The binder covers a stretch of β-strands and an adjoining loop on its target, a DUF4625 domain-containing protein from a Bacteroidota bacterium. This surface mixes hydrophobic and polar side chains with accessible backbone. All structures and binding effects described here are computed, not measured.

Target sequence: MKNTLKTLLIATLIISLSACKDDESTPEPPAVNFLFADPISEKAYGFGDTVHINGVITFDNELHGYELNIHSEHFDSTVHTVHNHEDGKTIHVHSHWVNDLTHHTDMTLTIDALTDHDGTKGTKVIHFHCHPM

Starting nanobody (VHH): QVQLVESGGGLVQPGGSLRLSCAASRSVSSFALIGWYRQAPGKERESVASHFLGVITIYADSVKGRFTISRDNAKNTVYLQMNSLKPEDTAVYYCTTEELGDEDNSWGQGTQVTVSS

A model of the two together, with the target as the first chain:
């Protein structure tokens, strides 16, 4: 609350009370939290390198699994997918993929955490890079 | 933003031990992710040890059984105990932290570990 801005003359309280809520924030639903140690954002992987995926997903309510996808931008193709069906408030994400790509490419890792059965989800995106031989 | 300062690096013989420290500018008990990373000459940075939510610990396969992450909340300090050191462990070691709901990690400046016979 900014006192200087509150000299809006609150008398009659017409300034801010019913029709004009100066609230720039939207009501936010419970947030899914993503804590990932790997991959490191923007890390470059050589041919034959293992891309480890290590993280934890948490939610105040129950999670109903996650879906994990690694996409190559150059090849416009998915190279790795995980479907996890574990229920709980905390899910350990542990996977890997070995870079066998034959061209330099930007990579997009997407993790979608399912929060209920109505298609509601939280999403984390991590970018990294792959090089060929 | 949290300020992180690593220390405790140095020159050690193969088979030796070192304990790295990471001093944080505020309480480490509030961090959801505490991590140690390393970068060897000519290599990309890699995770070494990660501690999630006070309950889950993950080590890189190359250091399992040799390295241990811990913390001292009273000193706002995170540790990496490194035993049975090998020349392959030679790197600059970095500490990082992340709070729950924070999308950015904080990084320290790093401390050099050299394992040489």
């Amino acid at each position: 609350m900014k006192n200087t801005l509150k000299t809006l003359l609150i008398a009659t309280l017409i300034i801010s009370l019913s029709a004009c809520k100066d609230d720039e924030s939207t009501p936010e639903p419970p947030a899914v939290n993503f804590l990932f140690a790997d991959p490191i954002s923007e890390k470059a992987y050589g041919f034959g390198d293992t891309v480890h995926i290590n993280g934890v997903i948490t939610f105040d309510n129950e999670l109903h699994g996650y879906e994990l996808n690694i996409h190559s931008e150059h090849f416009d193709s998915t190279v790795h997918t995980v479907h996890n069906h574990e229920d709980g408030k905390t899910i350990h994400v542990h996977s890997h993929w070995v870079n066998d790509l034959t061209h330099h490419t930007d990579m997009t890792l997407t993790i979608d955490a399912l929060t209920d059965h109505d298609g509601t989800k939280g999403t984390k995106v991590i970018h990294f890079h792959c090089h060929p031989m | 933003q949290v300020q992180l300062v690593e220390s405790g690096g140095g020159l050690v013989q193969p088979g030796g031990s070192l304990r790295l420290s990471c001093a944080a500018s505020r309480s480490v008990s509030s961090f959801a992710l505490i991590g140690w990373y390393r970068q060897a000459p000519g290599k990309e940075r890699e995770s070494v040890a990660s501690h999630f939510l006070g309950v889950i610990t993950i080590y890189a396969d190359s250091v399992k059984g040799r390295f241990t992450i811990s913390r001292d909340n009273a000193k706002n300090t995170v540790y990496l105990q490194m035993n049975s050191l090998k020349p392959e462990d030679t790197a600059v070691y970095y500490c990082t932290t992340e709070e729950l709901g924070d999308e950015d990690n904080s990084w320290g400046q790093g401390t050099q570990v050299t394992v040489s016979s």

Numbering runs sequentially along each chain, and all changes are in the binder. Initially, its CDR loops gather around target Leu35, while its framework meets target Ala37, Asp38, Ile40, Lys43 and Ala44. Each mutant is built on and compared with the working design, the best so far.

## Mutant 1

Problem: What do p.Glu98Leu and p.Leu100Thr do in CDR3?

Solution: They are predicted to impair binding. Leu98 lies against target Leu35 as glutamate does. The smaller Thr100 keeps target Asn33 but loses Leu35, which may cost hydrophobic contact.

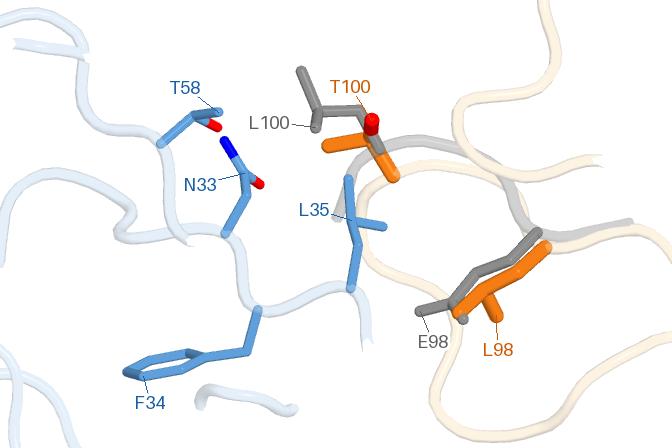
The p.Glu98Leu and p.Leu100Thr changes near target Asn33 and Leu35, with old side chains gray, new ones orange and target residues blue. Dashes in these pictures mark polar contacts in a single prediction; the text counts only contacts that most of the models share.

## Mutant 2

Problem: How do p.Ser50Gly and p.Phe52Val in CDR2 fare with p.Gly101His in CDR3?

Solution: Predicted affinity is far lower, and no reliable pose emerges. In the working design, Phe52 covers target Leu35, Gly55 and Val56, while Gly101 makes a backbone hydrogen bond to target Asn33. Disturbing either could be responsible.

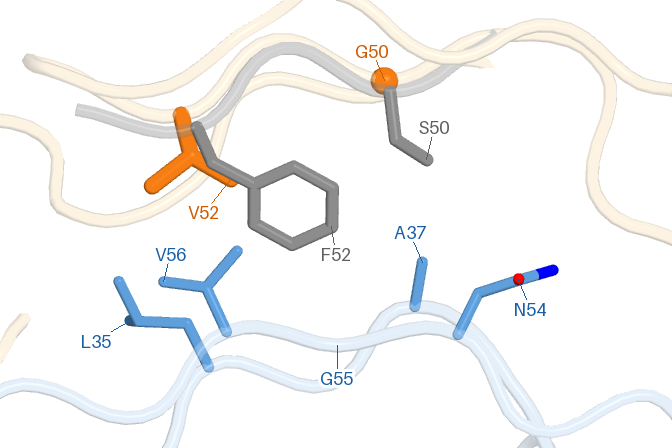
The p.Phe52Val and p.Ser50Gly changes, overlaid on the earlier pose near target Leu35, Ala37 and Val56.

## Mutant 3

Problem: What follows from p.Leu100Ile and p.Gly101Asp?

Solution: The mutant badly underperforms in silico, leaving its placement uncertain. Both original residues meet target Asn33. Glycine allows unusual backbone angles, which this turn may need.

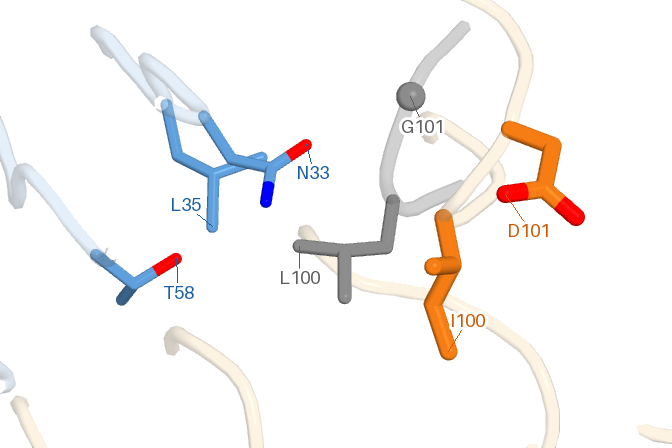
The p.Leu100Ile and p.Gly101Asp changes, superimposed on the earlier pose beside target Asn33 and Leu35.

## Mutant 4

Problem: How does CDR3 respond to p.Glu98Gln and p.Asp102Glu?

Solution: The modelled interaction gets stronger, and this becomes the working design. Gln98 still touches target Leu35, and position 102 has no lasting contact before or after. Removing a charge beside a hydrophobic residue may help, though neither change is tested alone.

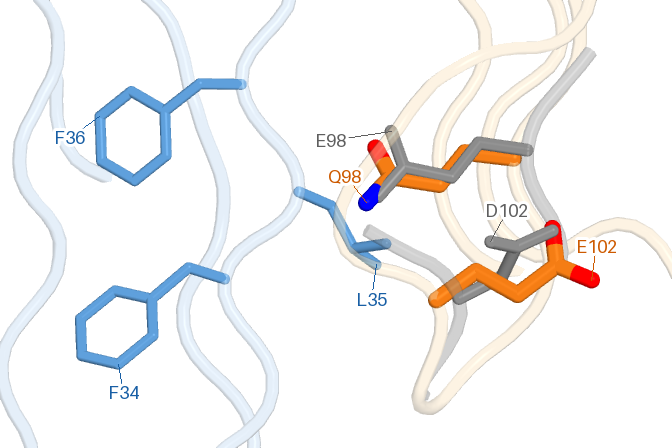
The p.Glu98Gln and p.Asp102Glu changes, with target Phe34, Leu35 and Phe36.

## Mutant 5

Problem: What about p.Ala32Ser in CDR1 with p.Phe52Leu?

Solution: The pair is expected to hurt greatly. Both positions still meet target Leu35, but Leu52 misses target Ala37, which Phe52 reaches in the working design. Despite new contacts elsewhere, Gly101 also loses its bond to target Asn33. Leucine may fill the aromatic ring's space poorly.

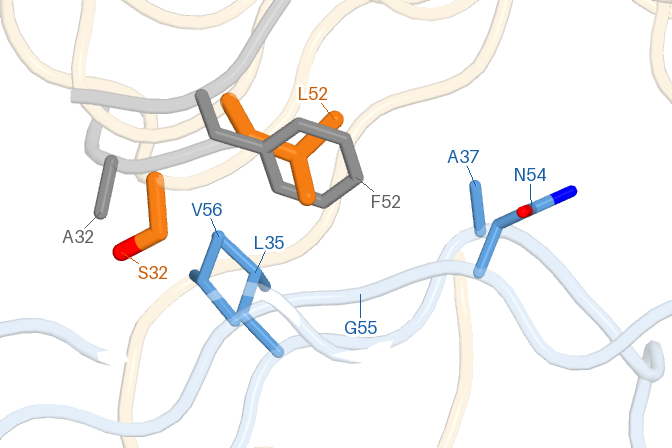
The p.Phe52Leu and p.Ala32Ser changes near target Leu35, Ala37 and Val56.

## Mutant 6

Problem: What happens with p.Leu53Phe in CDR2 and p.Leu100Val?

Solution: Predicted affinity is lower. Leu53 rests on target Leu35 and Thr58, whereas the bulkier phenylalanine finds no stable partner, suggesting a poor fit. Val100 retains target Asn33, and binder Val55 picks up target Val56 and Thr90.

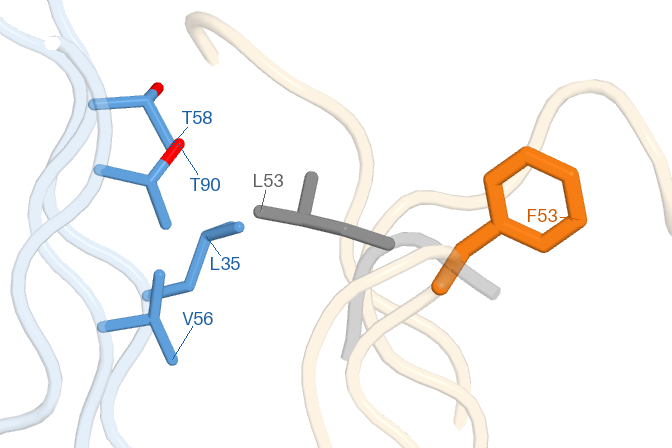
The p.Leu53Phe change, with target Leu35, Val56, Thr58 and Thr90.

## Mutant 7

Problem: What is the effect of p.Val55Gly and p.Ile58Asn in CDR2, plus p.Asp104Glu in CDR3?

Solution: Predicted binding is about the same, so the working design stands. Ile58 sits against target Asn54, while Asn58 only grazes Asn54 and His92. Positions 55 and 104 engage nothing consistently, before or after.

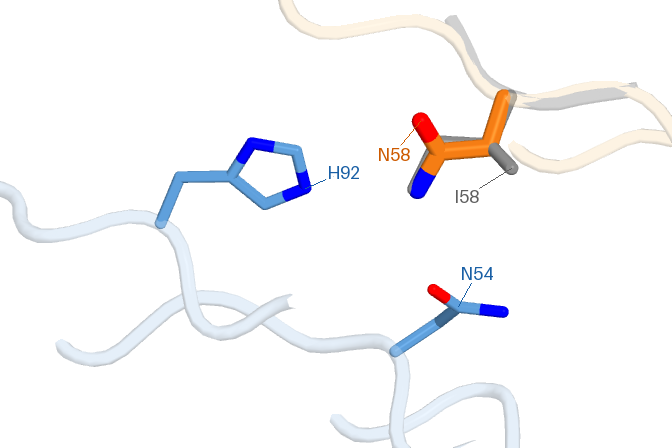
The p.Ile58Asn change beside target Asn54 and His92.

## Mutant 8

Problem: How do p.Ser50Asp, p.Ile58Val and p.Gly101Lys fare together?

Solution: The modelled interaction gets much weaker. Asp50 gains a hydrogen bond to target Asn54, but Val58 leaves that residue and Lys101 loses the bond to target Asn33. Framework Glu44 also releases target Lys43 and Ala44. These losses apparently outweigh the gains.

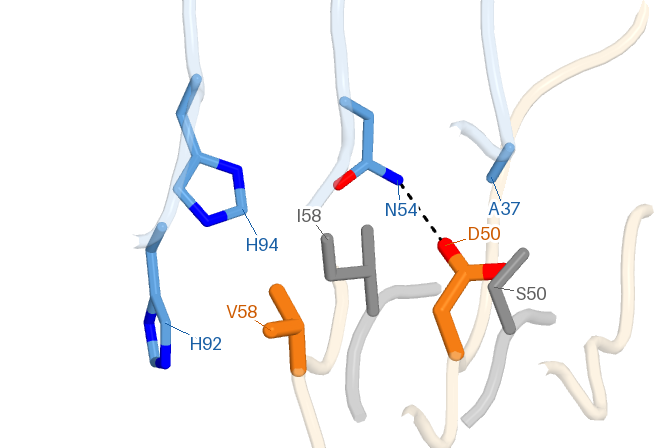
The p.Ile58Val and p.Ser50Asp changes among target Ala37, Asn54, His92 and His94.

## Mutant 9

Problem: What comes of p.Leu33Glu in CDR1, with p.Ser50Thr and p.Leu100Gly?

Solution: They are predicted to impair binding severely, and no dependable pose is found. Leu33 brushes target Leu35 and Phe36, a hydrophobic setting that may disfavor a charge. Gly100 also lacks a side chain to lay against target Asn33.

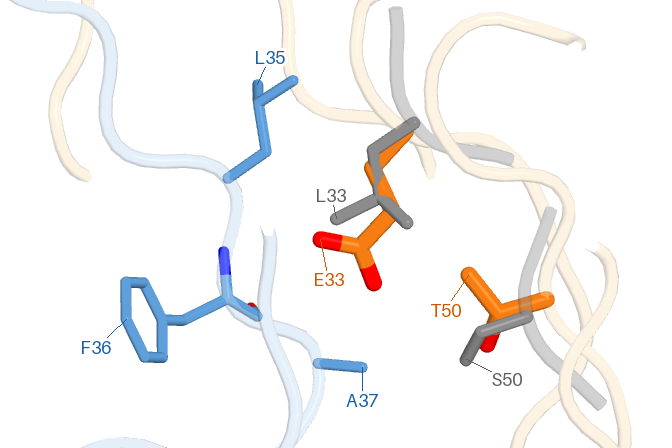
The p.Leu33Glu and p.Ser50Thr changes, placed on the earlier pose near target Leu35, Phe36 and Ala37.

## Mutant 10

Problem: What do p.Leu33Ile and p.Gly101Thr do?

Solution: Predicted affinity drops sharply. Ile33 makes fuller contact with target Leu35, Phe36 and Ala37, but Thr101 loses the bond to target Asn33. The binder shifts, bringing its Glu44 near target Asp49, where like charges may repel.

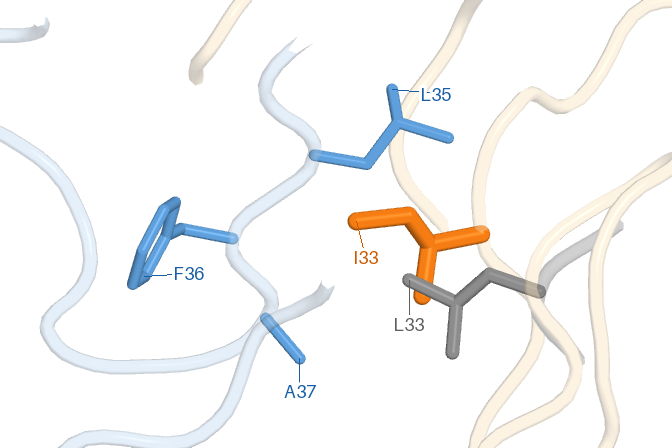
The p.Leu33Ile change beside target Leu35, Phe36 and Ala37.

## Mutant 11

Problem: What results from p.Ser50Asn, p.Leu53Ser and p.Leu100Arg?

Solution: This mutant underperforms in silico. Asn50 settles against target Ala37, but Ser53 gives up target Leu35 and Thr58, and Arg100 gives up target Asn33. The pose moves, perhaps because polar residues replace the leucines supporting it.

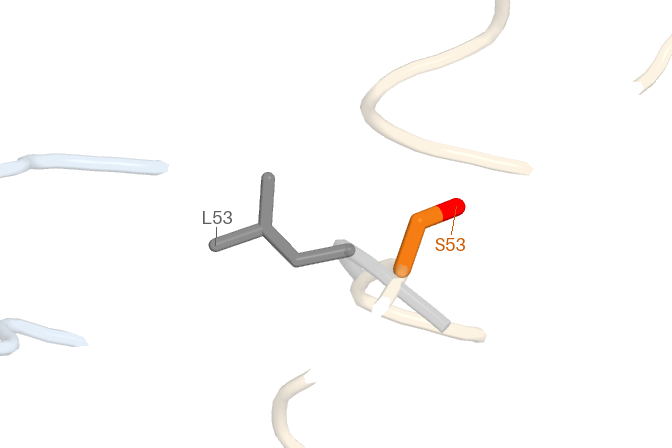
The p.Leu53Ser change, with the old binder laid onto the new pose and no target residue close enough to draw.

## Mutant 12

Problem: How does CDR2 take p.Ser50Phe and p.Phe52Pro?

Solution: The modelled interaction weakens greatly. Phe50 reaches target Leu35, Phe36 and Ala37, while Pro52 loses target Ala37 and Gly55. The binder moves, and its Ala32 and Leu53 come off Leu35. A ring at 50 does not appear to substitute for one at 52.

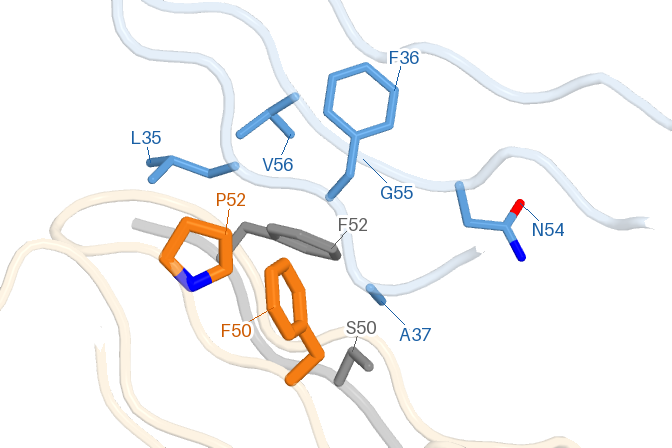
The p.Phe52Pro and p.Ser50Phe changes near target Leu35, Phe36, Ala37 and Val56.

## Mutant 13

Problem: What about p.Phe52Arg with p.Gly101Gln?

Solution: These are expected to hurt badly, and the complex cannot be placed with confidence. Arginine would bring a charge to the hydrophobic patch around target Leu35 and Val56, and glutamine may distort the turn at target Asn33.

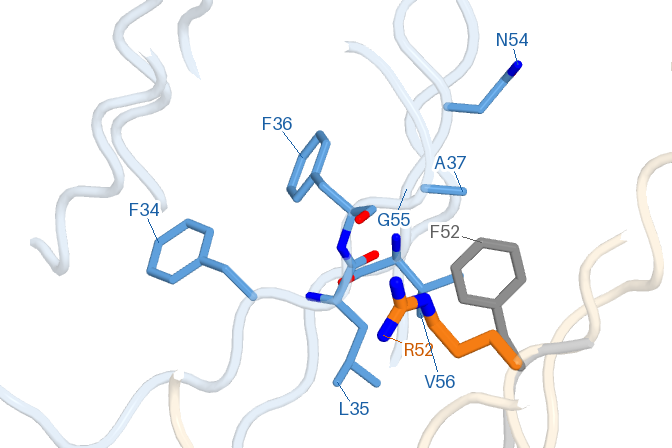
The p.Phe52Arg change, overlaid on the earlier pose near target Leu35, Ala37 and Val56.

## Mutant 14

Problem: What happens when p.Val55Gly and p.Asp104Glu accompany p.Asn105Pro in CDR3?

Solution: Predicted affinity is far higher, making this the new working design. Glu104 forms a salt bridge with target Lys124, while positions 55 and 105 remain without steady contacts. Mutant 7 shares the first two changes but lacks the bridge, so proline may hold the loop in position. Keeping Ile58 could also matter.

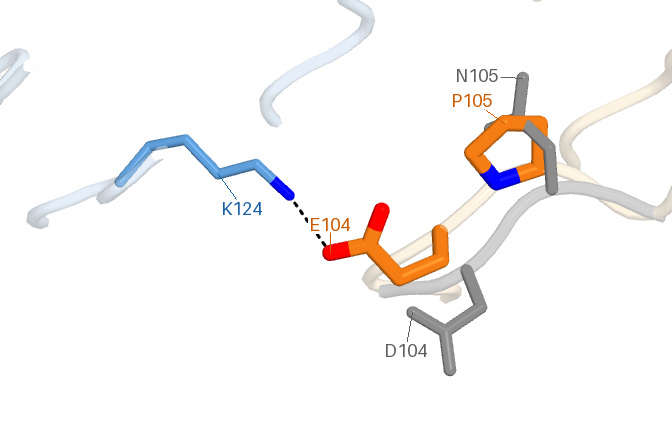
The p.Asp104Glu and p.Asn105Pro changes, with target Lys124.

## Mutant 15

Problem: How do p.Gly55Ile, p.Ile58Asn and p.Pro105Leu fare?

Solution: The mutant heavily underperforms in silico and has no trustworthy pose. Of the replaced residues, only Ile58 steadily touches the target, at Asn54. Since mutant 7 tolerates Asn58, altered loop shapes at 55 or 105 are plausible causes.

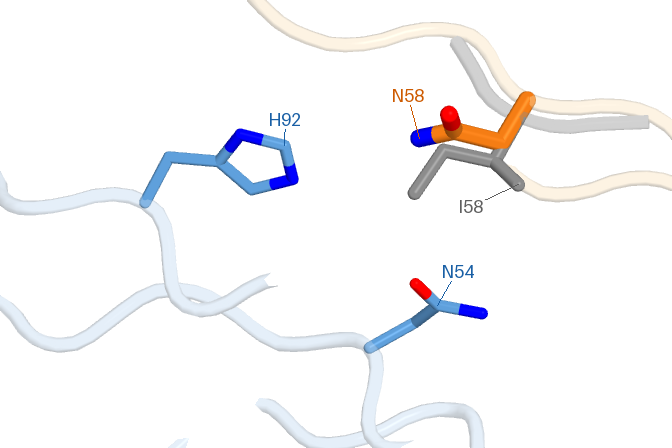
The p.Ile58Asn change, superimposed on the earlier pose beside target Asn54 and His92.

## Mutant 16

Problem: What follows from p.Leu33Ser and p.Phe52Tyr?

Solution: The modelled interaction gets weaker. Tyr52 keeps target Leu35, Gly55 and Val56 and hydrogen-bonds to the backbone of target Ala37. However, Ser33 only skims Leu35, which Leu33 now rests against, and Ile58 loses target Asn54. Either change could carry the cost.

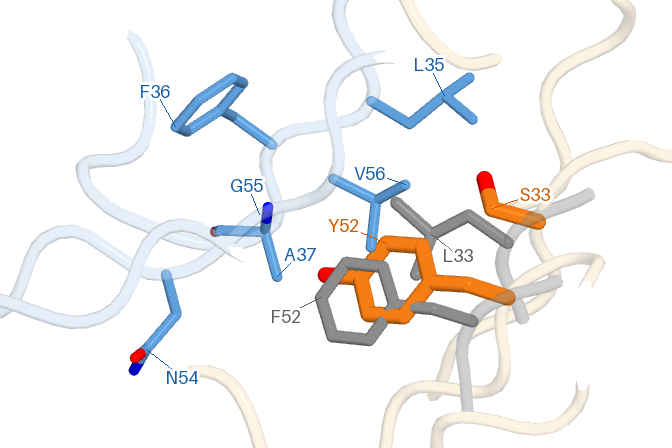
The p.Phe52Tyr and p.Leu33Ser changes near target Leu35, Ala37 and Val56.

## Mutant 17

Problem: What do p.Ile56Val in CDR2 and p.Glu104Asp do?

Solution: Predicted affinity is essentially unchanged, and neither change is kept. Val56 still meets target His92, and Asp104 preserves the bridge to target Lys124. Charge seems to matter more than length at 104.

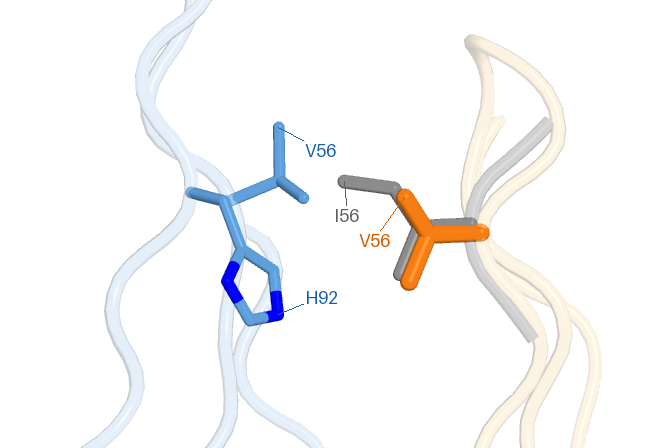
The p.Ile56Val change, with target Val56 and His92.

## What the target wants

The best design is mutant 14, predicted to bind far better than the start. It carries p.Val55Gly, p.Glu98Gln, p.Asp102Glu, p.Asp104Glu and p.Asn105Pro.

Final sequence: QVQLVESGGGLVQPGGSLRLSCAASRSVSSFALIGWYRQAPGKERESVASHFLGGITIYADSVKGRFTISRDNAKNTVYLQMNSLKPEDTAVYYCTTQELGEEEPSWGQGTQVTVSS

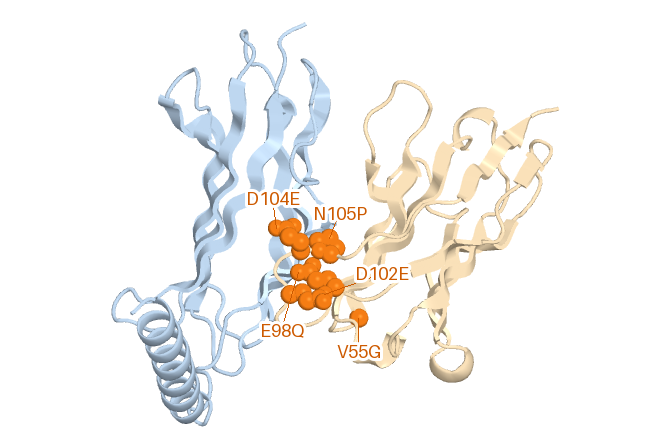
The whole final complex, with the target pale blue, the binder pale orange and side chains that differ from the start as orange spheres.

The predictions favor a largely nonpolar cover for target Leu35 and its neighbors: binder Phe52, supported by Ala32, Leu33 and Leu53. Aliphatic residues at binder positions 56 and 58 meet target His92 and Asn54.

In CDR3, they favor neutral Gln98, which in the final model hydrogen-bonds to the backbone of target Phe34, and Leu100 and Gly101 against target Asn33. An acid at 104, followed by proline, pairs with target Lys124, which Glu103 also reaches through a backbone hydrogen bond. The unchanged framework residues Tyr37, Glu44, Arg45, Ser47 and Trp107 hold the target from Ala37 to Ala44.

The predictions argue against replacing Phe52 or Gly101, enlarging Ser50, and putting polar or charged residues in place of leucines 33, 53 and 100. Every mutant has several changes, so these preferences are inferred from combinations.